User: The target is a DnaD domain protein from Eubacteriales, possibly a single domain of it. Where does this minibinder sit on it?

Target: MYSKVIEFYLKKINSTASFSEVKLIDSYIDEMEEDLIIEAMNITIKNNKANTRYATRYIKAILDNWLNENITTLKQYRSKGGEQNARDEPTKRSFKKGYGTKI

Starting binder: MSFLQEIYKKFSPEEDKKFFEAYKEFIAVATDLDEKEKKTGNLSKEEREKLKKYASVLDDDSPESRKEIERIIREEFLPNQ

Co-folded model of the target and the binder:
């Protein structure tokens, strides 16, 4: 029986996931709210990184950053998302530098 | 301890944010190169060497690979303007 996080991951992010990839994602369920983990997966989909070689690494980077910011629930994320002035760019108009974008 | 937690011990909150955004971009670039190779099989010599370099450190989670990722991000992905 899979959790809703693992089911979402397998269906939307990585249908050919290895056992170790599943274990990695599963390890976050003890650390943070499942809906927040799914939000990281939604971000990955939105950025066109789902079903790619490093999709799981991309998700891990997001989750680890949120844990460092002490964001463990979707409510916390959305509250801080509306007030991300201290942690992220103040607006989405911040432009990418030339390094590594759009390859 | 995760890679980002190790990095965040070294830096101010502003540096942490910049590093995180650059780290995401690094992963994205490696992903795009891998996808281009899969779809076209037609990477330039420079692109092939770059994919090889990035994949070698992303496929592993050793202390040595983390150190190399940090170096790559600082040298290739952080603005120095």

Model: It covers a loop and helix spanning target Lys49 to Asn68, mainly using its own second helix. All structures and binding effects here are computer predictions, not measurements. Each candidate carries swaps in the working design, meaning the best binder so far. Residues belong to the binder unless marked as the target's.

User: What is the net effect of serine in place of Ile27?

Model: A predicted loss in binding. Ile27, in the second helix, rests against target Arg57 and Tyr58. Small, polar serine probably cannot replace that hydrophobic contact, and the candidate has no reliable pose.

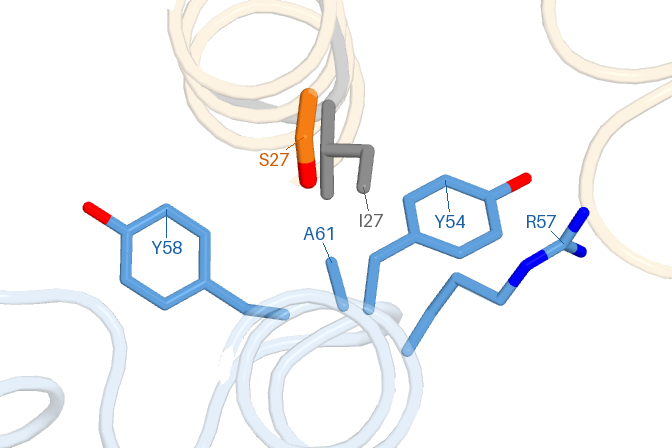
Serine (orange) in place of Ile27 (gray), overlaid on the earlier pose, with target Tyr54, Arg57, Tyr58 and Ala61 in blue. These views use one predicted model apiece and draw its polar contacts as dashes; the text counts only contacts that most of the models share.

User: True or false: proline in place of Val29 changes binding very little.

Model: False; predicted binding deteriorates, and placement becomes uncertain. Val29 has no lasting target contact, but proline lacks a backbone hydrogen-bond donor and may disrupt the second helix.

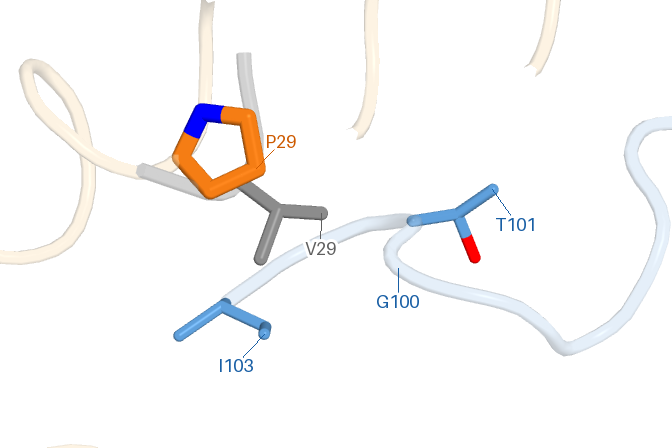
Proline in place of Val29, overlaid on the earlier pose, with target Gly100, Thr101 and Ile103.

User: Is arginine in place of Ala28, with glutamine in place of Glu35, worth pursuing?

Model: No, it is expected to bind worse. From the second helix, Ala28 grazes target Lys49 and Glu35 lies against target Thr52. No dependable pose emerges. The more positive charge may suit this basic loop poorly, though neither swap is isolated.

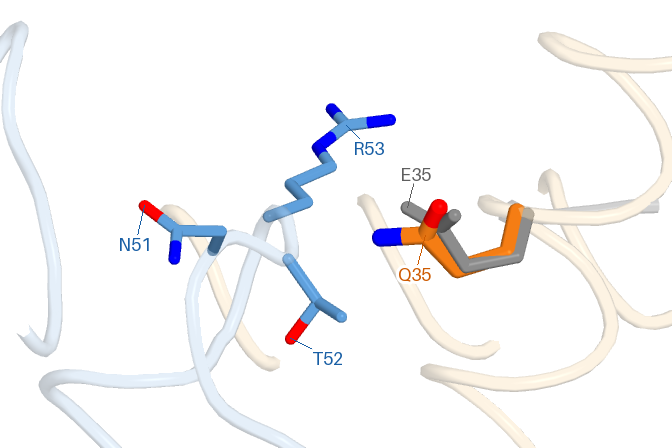
Glutamine in place of Glu35, overlaid on the earlier pose, with target Asn51, Thr52 and Arg53.

User: Would skipping aspartate in place of Lys24 mean missing a better binder?

Model: No, modelled binding declines, leaving no clear pose. Lys24 leans on target Tyr58, probably through its long hydrocarbon stem, which aspartate lacks.

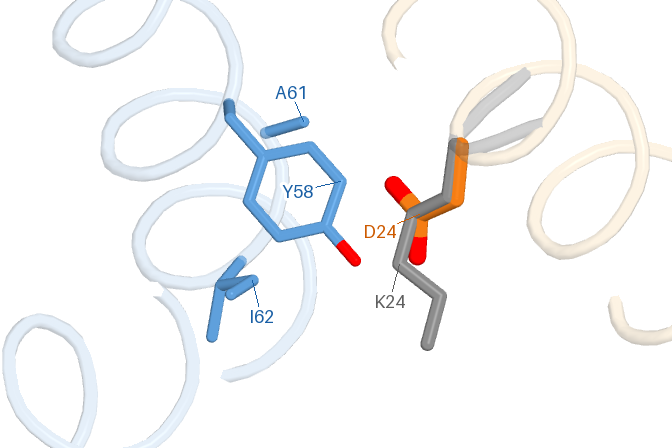
Aspartate in place of Lys24, overlaid on the earlier pose, with target Tyr58, Ala61 and Ile62.

User: Does glutamate in place of Ile27 match, exceed or fall short of the working design?

Model: It falls short in predicted binding and cannot be placed reliably. Glutamate could in principle pair with target Arg57, but nonpolar packing there and on target Tyr58 seems to matter more.

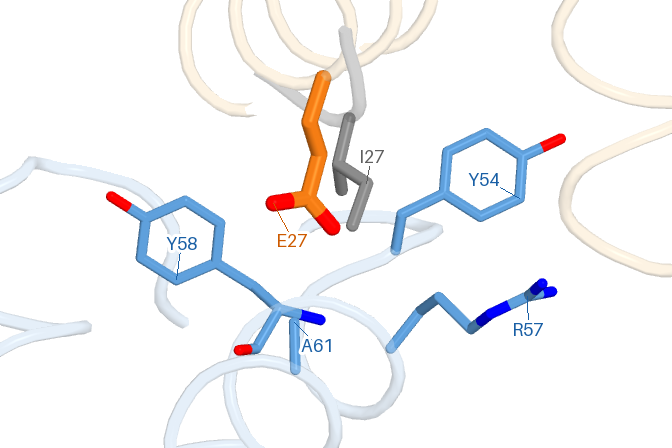
Glutamate in place of Ile27, overlaid on the earlier pose, with target Tyr54, Arg57, Tyr58 and Ala61.

User: What is the net effect of glutamate in place of Asp34 plus serine in place of Asn80?

Model: A computed loss, with an uncertain pose. Asp34, in the second helix, forms a salt bridge with target Arg53, while loop residue Asn80 has no consistent target contact. Glutamate keeps the charge but may reach too far, though either swap could be responsible.

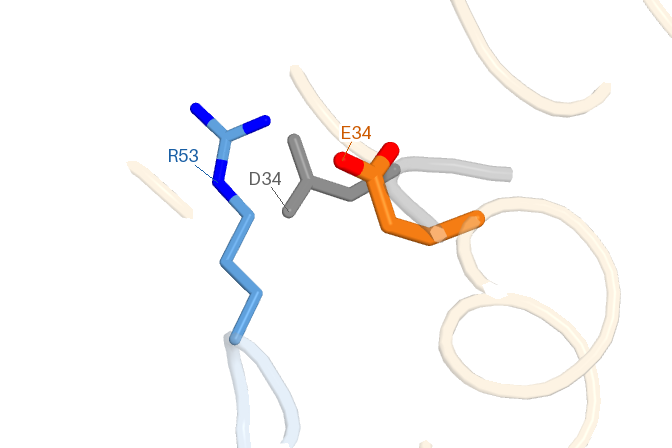
Glutamate in place of Asp34, with target Arg53.

User: True or false: tyrosine in place of Glu25 plus arginine in place of Asp34 makes little difference.

Model: False; predicted binding worsens, and no pose is convincing. Glu25 has no regular target partner, while arginine at 34 would confront target Arg53 with a like charge. Repulsion is plausible, but the two effects cannot be separated.

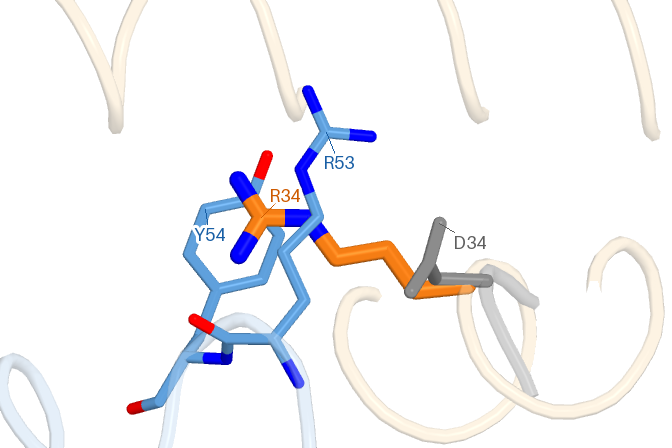
Arginine in place of Asp34, overlaid on the earlier pose, with target Arg53 and Tyr54.

User: Is glutamine in place of Asp34 worth pursuing alone?

Model: No, it is predicted to bind worse, with its placement unresolved. Neutral glutamine cannot form the salt bridge to target Arg53, which suggests that aspartate's pairing matters in itself.

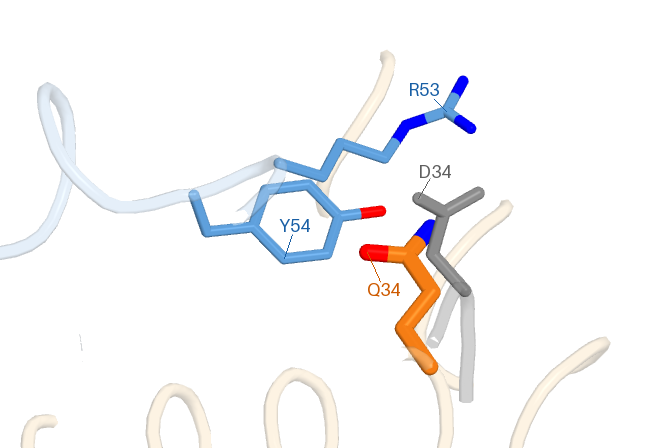
Glutamine in place of Asp34, with target Arg53 and Tyr54.

User: If I leave out methionine in place of Ile69, do I miss a better binder?

Model: Yes, predicted binding improves, and this becomes the working design. Both side chains merely brush target Arg57 from the fourth helix. The pose shifts, but the contacts do not explain the gain.

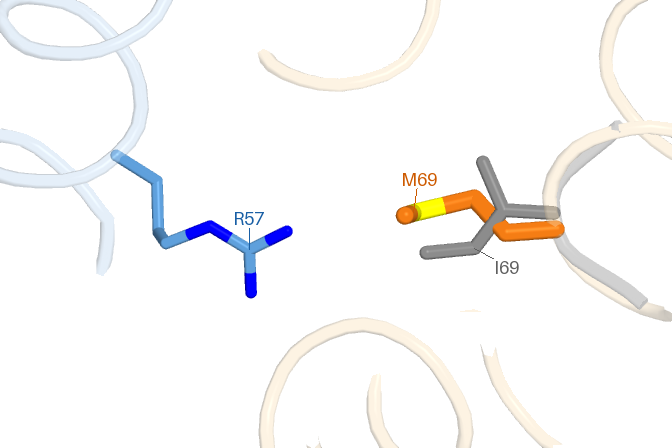
Methionine in place of Ile69, with the old binder overlaid on the new pose and target Arg57 shown.

User: How does proline in place of Ile27 compare with that working design?

Model: Its modelled binding falls short. Proline still meets target Arg57 and Tyr58, but the binder moves. Phe20 trades target Ala61 for target Asn68, and Tyr23 gains packing and a hydrogen bond with target Asp64. Target Asn65 loses both Leu4's packing and Tyr8's hydrogen bond. Proline may strain the helix into a poorer fit.

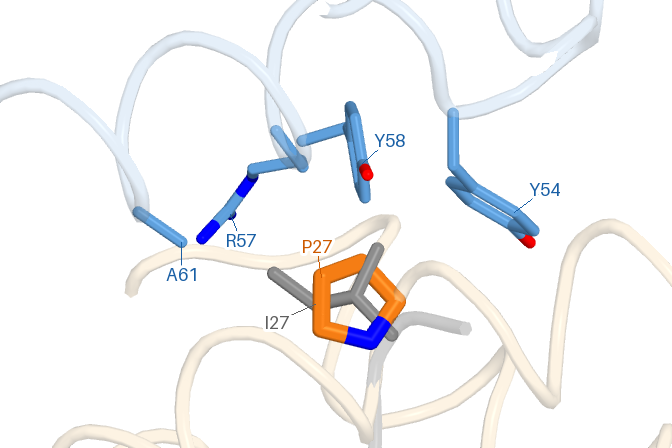
Proline in place of Ile27, with target Tyr54, Arg57, Tyr58 and Ala61.

User: What is the net effect of leucine in place of Asp59?

Model: A large predicted loss, without a trustworthy pose. From the third helix, Asp59 makes a salt bridge to target Arg53 and a hydrogen bond to target Tyr54. Leucine's side chain can make neither, which likely explains the drop.

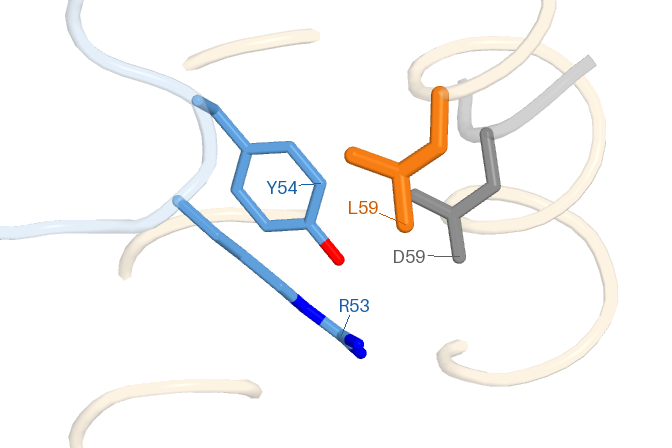
Leucine in place of Asp59, with target Arg53 and Tyr54.

User: True or false: lysine in place of Ile27 hardly changes binding.

Model: False; computed binding deteriorates sharply, and the pose is unclear. Lysine would replace branched hydrophobic packing on target Tyr58 and put a positive charge beside target Arg57, probably a double penalty.

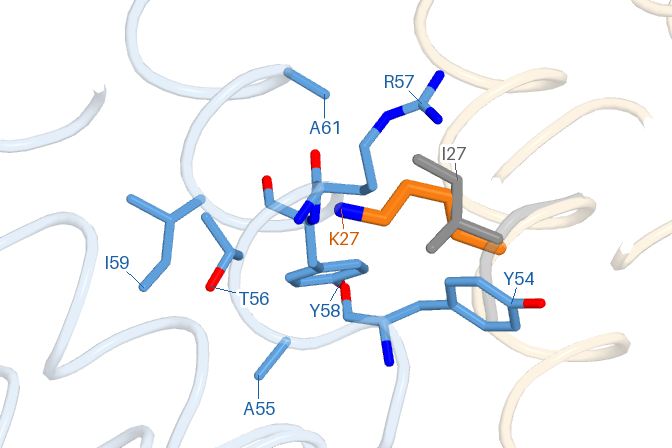
Lysine in place of Ile27, overlaid on the earlier pose, with target residues including Tyr54, Arg57 and Tyr58.

User: Is tryptophan in place of Glu35 worth pursuing?

Model: No, it is expected to bind far worse. Glu35 sits against target Thr52, where a bulky ring may not fit and the lost negative charge may matter. Without a reliable pose, both ideas remain tentative.

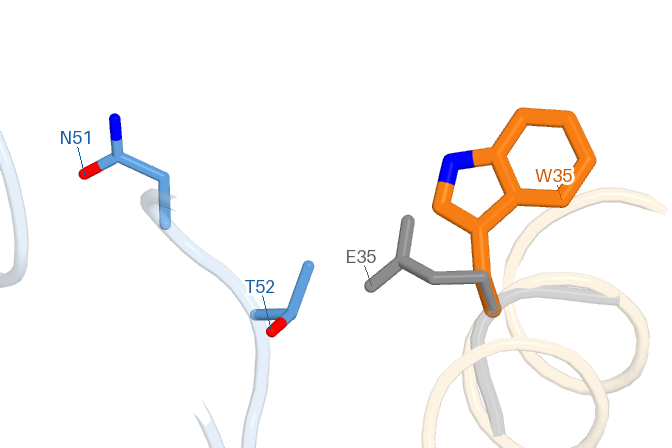
Tryptophan in place of Glu35, overlaid on the earlier pose, with target Asn51 and Thr52.

User: Would passing over glycine in place of Ala22 cost me a better binder?

Model: No, predicted binding declines steeply, with no settled pose. Ala22 has no stable target contact to lose, so flexible glycine may instead destabilize the second helix.

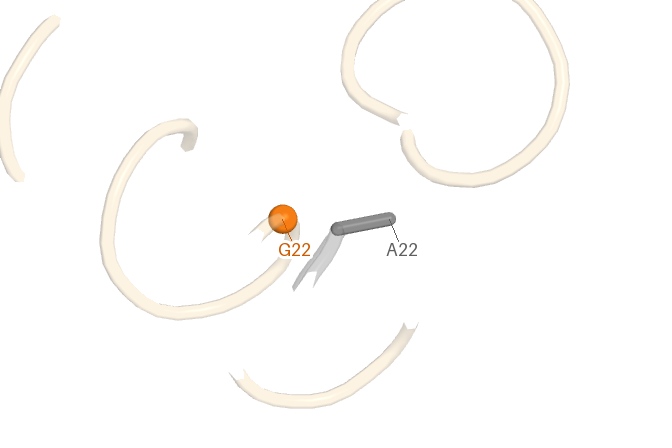
Glycine in place of Ala22, with no target residue close enough to draw.

User: Does glutamate in place of both Phe20 and Tyr23 match, beat or trail the working design?

Model: It trails far behind in predicted binding and lacks a credible pose. Phe20 covers target Ala61, Ile62 and Asn65, while Tyr23 touches target Ala61 and hydrogen-bonds to target Arg57. Trading two rings for charges probably suits this partly nonpolar surface badly, though each swap's share is unknown.

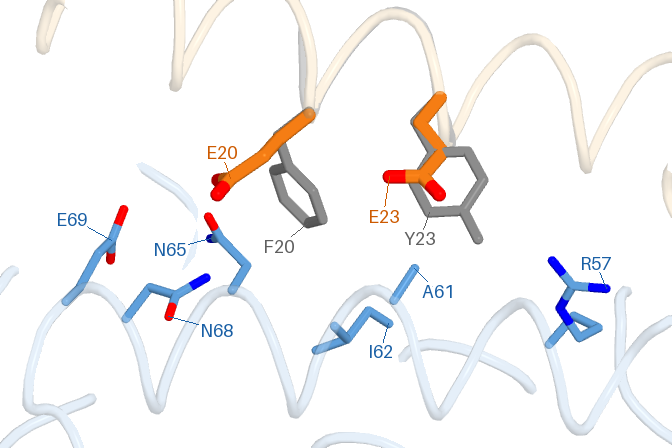
Glutamate in place of Phe20 and Tyr23, overlaid on the earlier pose, with target residues including Arg57, Ala61, Ile62 and Asn65.

User: What is the net effect of leucine in place of Lys24 plus alanine in place of Val57?

Model: A large predicted gain, so both join the working design. Leu24 keeps the contact with target Tyr58 and adds target Ile62. In the third helix, Ala57 gives up valine's faint touch on target Arg57, which Met69 now packs against. Broader hydrophobic contact plausibly helps, but neither swap can take sole credit.

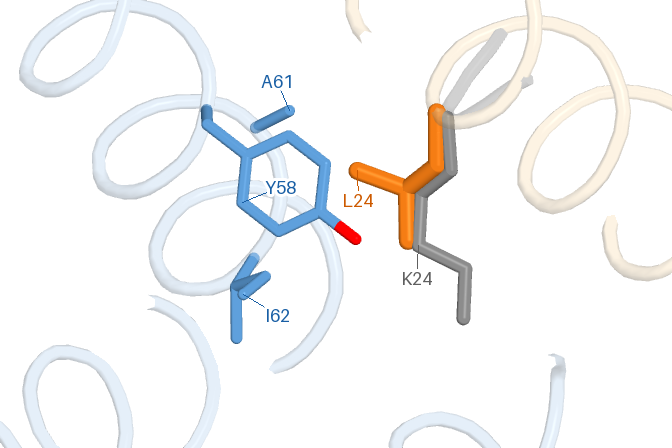
Leucine in place of Lys24, with the old binder overlaid on the new pose and target Tyr58, Ala61 and Ile62 shown.

User: True or false: leucine in place of Phe20 plus aspartate in place of Phe77 changes little.

Model: False; modelled binding is far worse, and placement is doubtful. Leucine may cover target Ala61, Ile62 and Asn65 less fully than the ring does. Phe77 has no persistent target contact, but a charge there could unsettle the fourth helix. Either swap might be the cause.

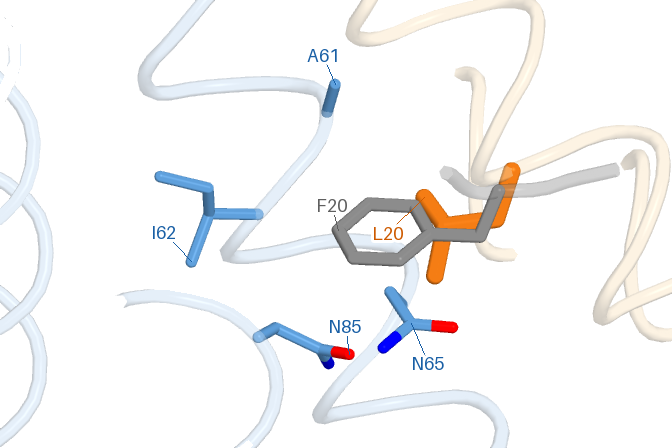
Leucine in place of Phe20, overlaid on the earlier pose, with target Ala61, Ile62, Asn65 and Asn85.

User: Is serine in place of Asp16 worth pursuing?

Model: Yes, it is predicted to bind better and enters the working design. Neither residue at this second-helix position steadily touches the target. Elsewhere, Leu4 picks up contact with target Ala61 and Ser2 leaves target Asp64, which does not clearly explain the improvement.

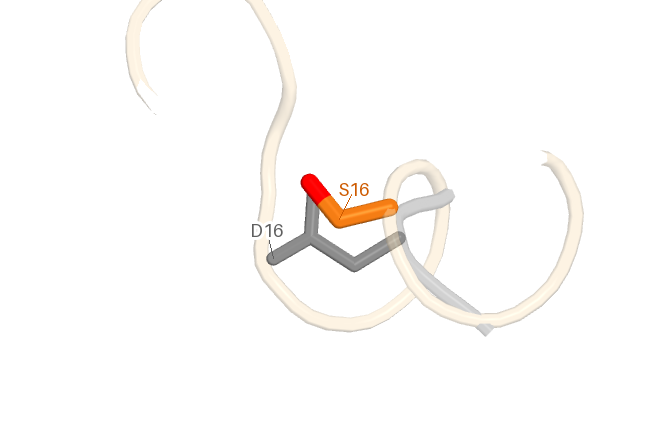
Serine in place of Asp16, with no target residue close enough to draw.

User: Would omitting serine in place of Thr40 mean missing a better binder?

Model: No, predicted binding is about the same, so Thr40 stays. Neither small hydroxyl side chain consistently reaches the target from this part of the second helix.

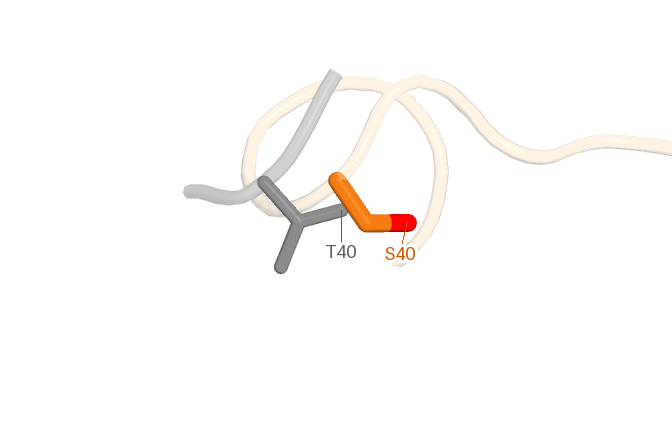
Serine in place of Thr40, with no target residue close enough to draw.

User: Which design comes out best?

Model: The one carrying Ser16, Leu24, Ala57 and Met69. It is predicted to bind far better than the start, with a confidently modelled interface.

Its sequence is: MSFLQEIYKKFSPEESKKFFEAYLEFIAVATDLDEKEKKTGNLSKEEREKLKKYASALDDDSPESRKEMERIIREEFLPNQ

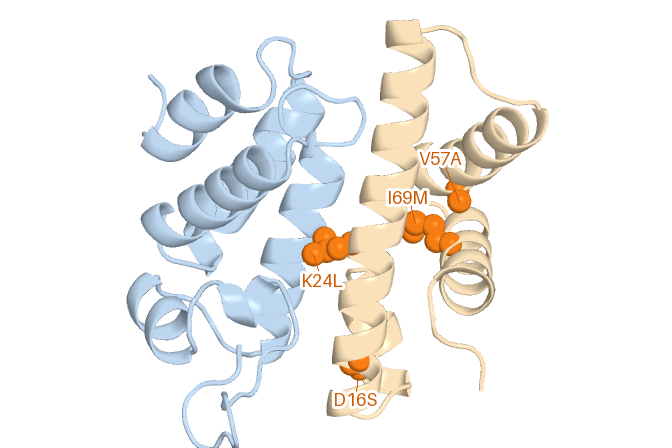
The final complex, with the target pale blue, the binder pale orange and side chains that differ from the start as orange spheres.

User: What does this target want from a binder?

Model: The predictions favor a hydrophobic face against the target helix: aromatic Phe20 and Tyr23 with aliphatic Leu24 and Ile27, covering target Tyr58, Ala61 and Ile62. Leu4 and Tyr8 extend it toward target Asn65, though neither is varied here.

At the basic target loop, they favor acidic side chains: Asp34 and Asp59 paired with target Arg53, and Glu35 against target Thr52. Asp32, also never varied, adds a modelled salt bridge to target Lys49. Gains can also arise at or beyond the interface's edge, as with Met69 and Ser16, without an evident cause.

They disfavor small polar or charged swaps on the hydrophobic face, removal of the loop-facing acids, and proline or glycine within the second helix, which carries most of the interface.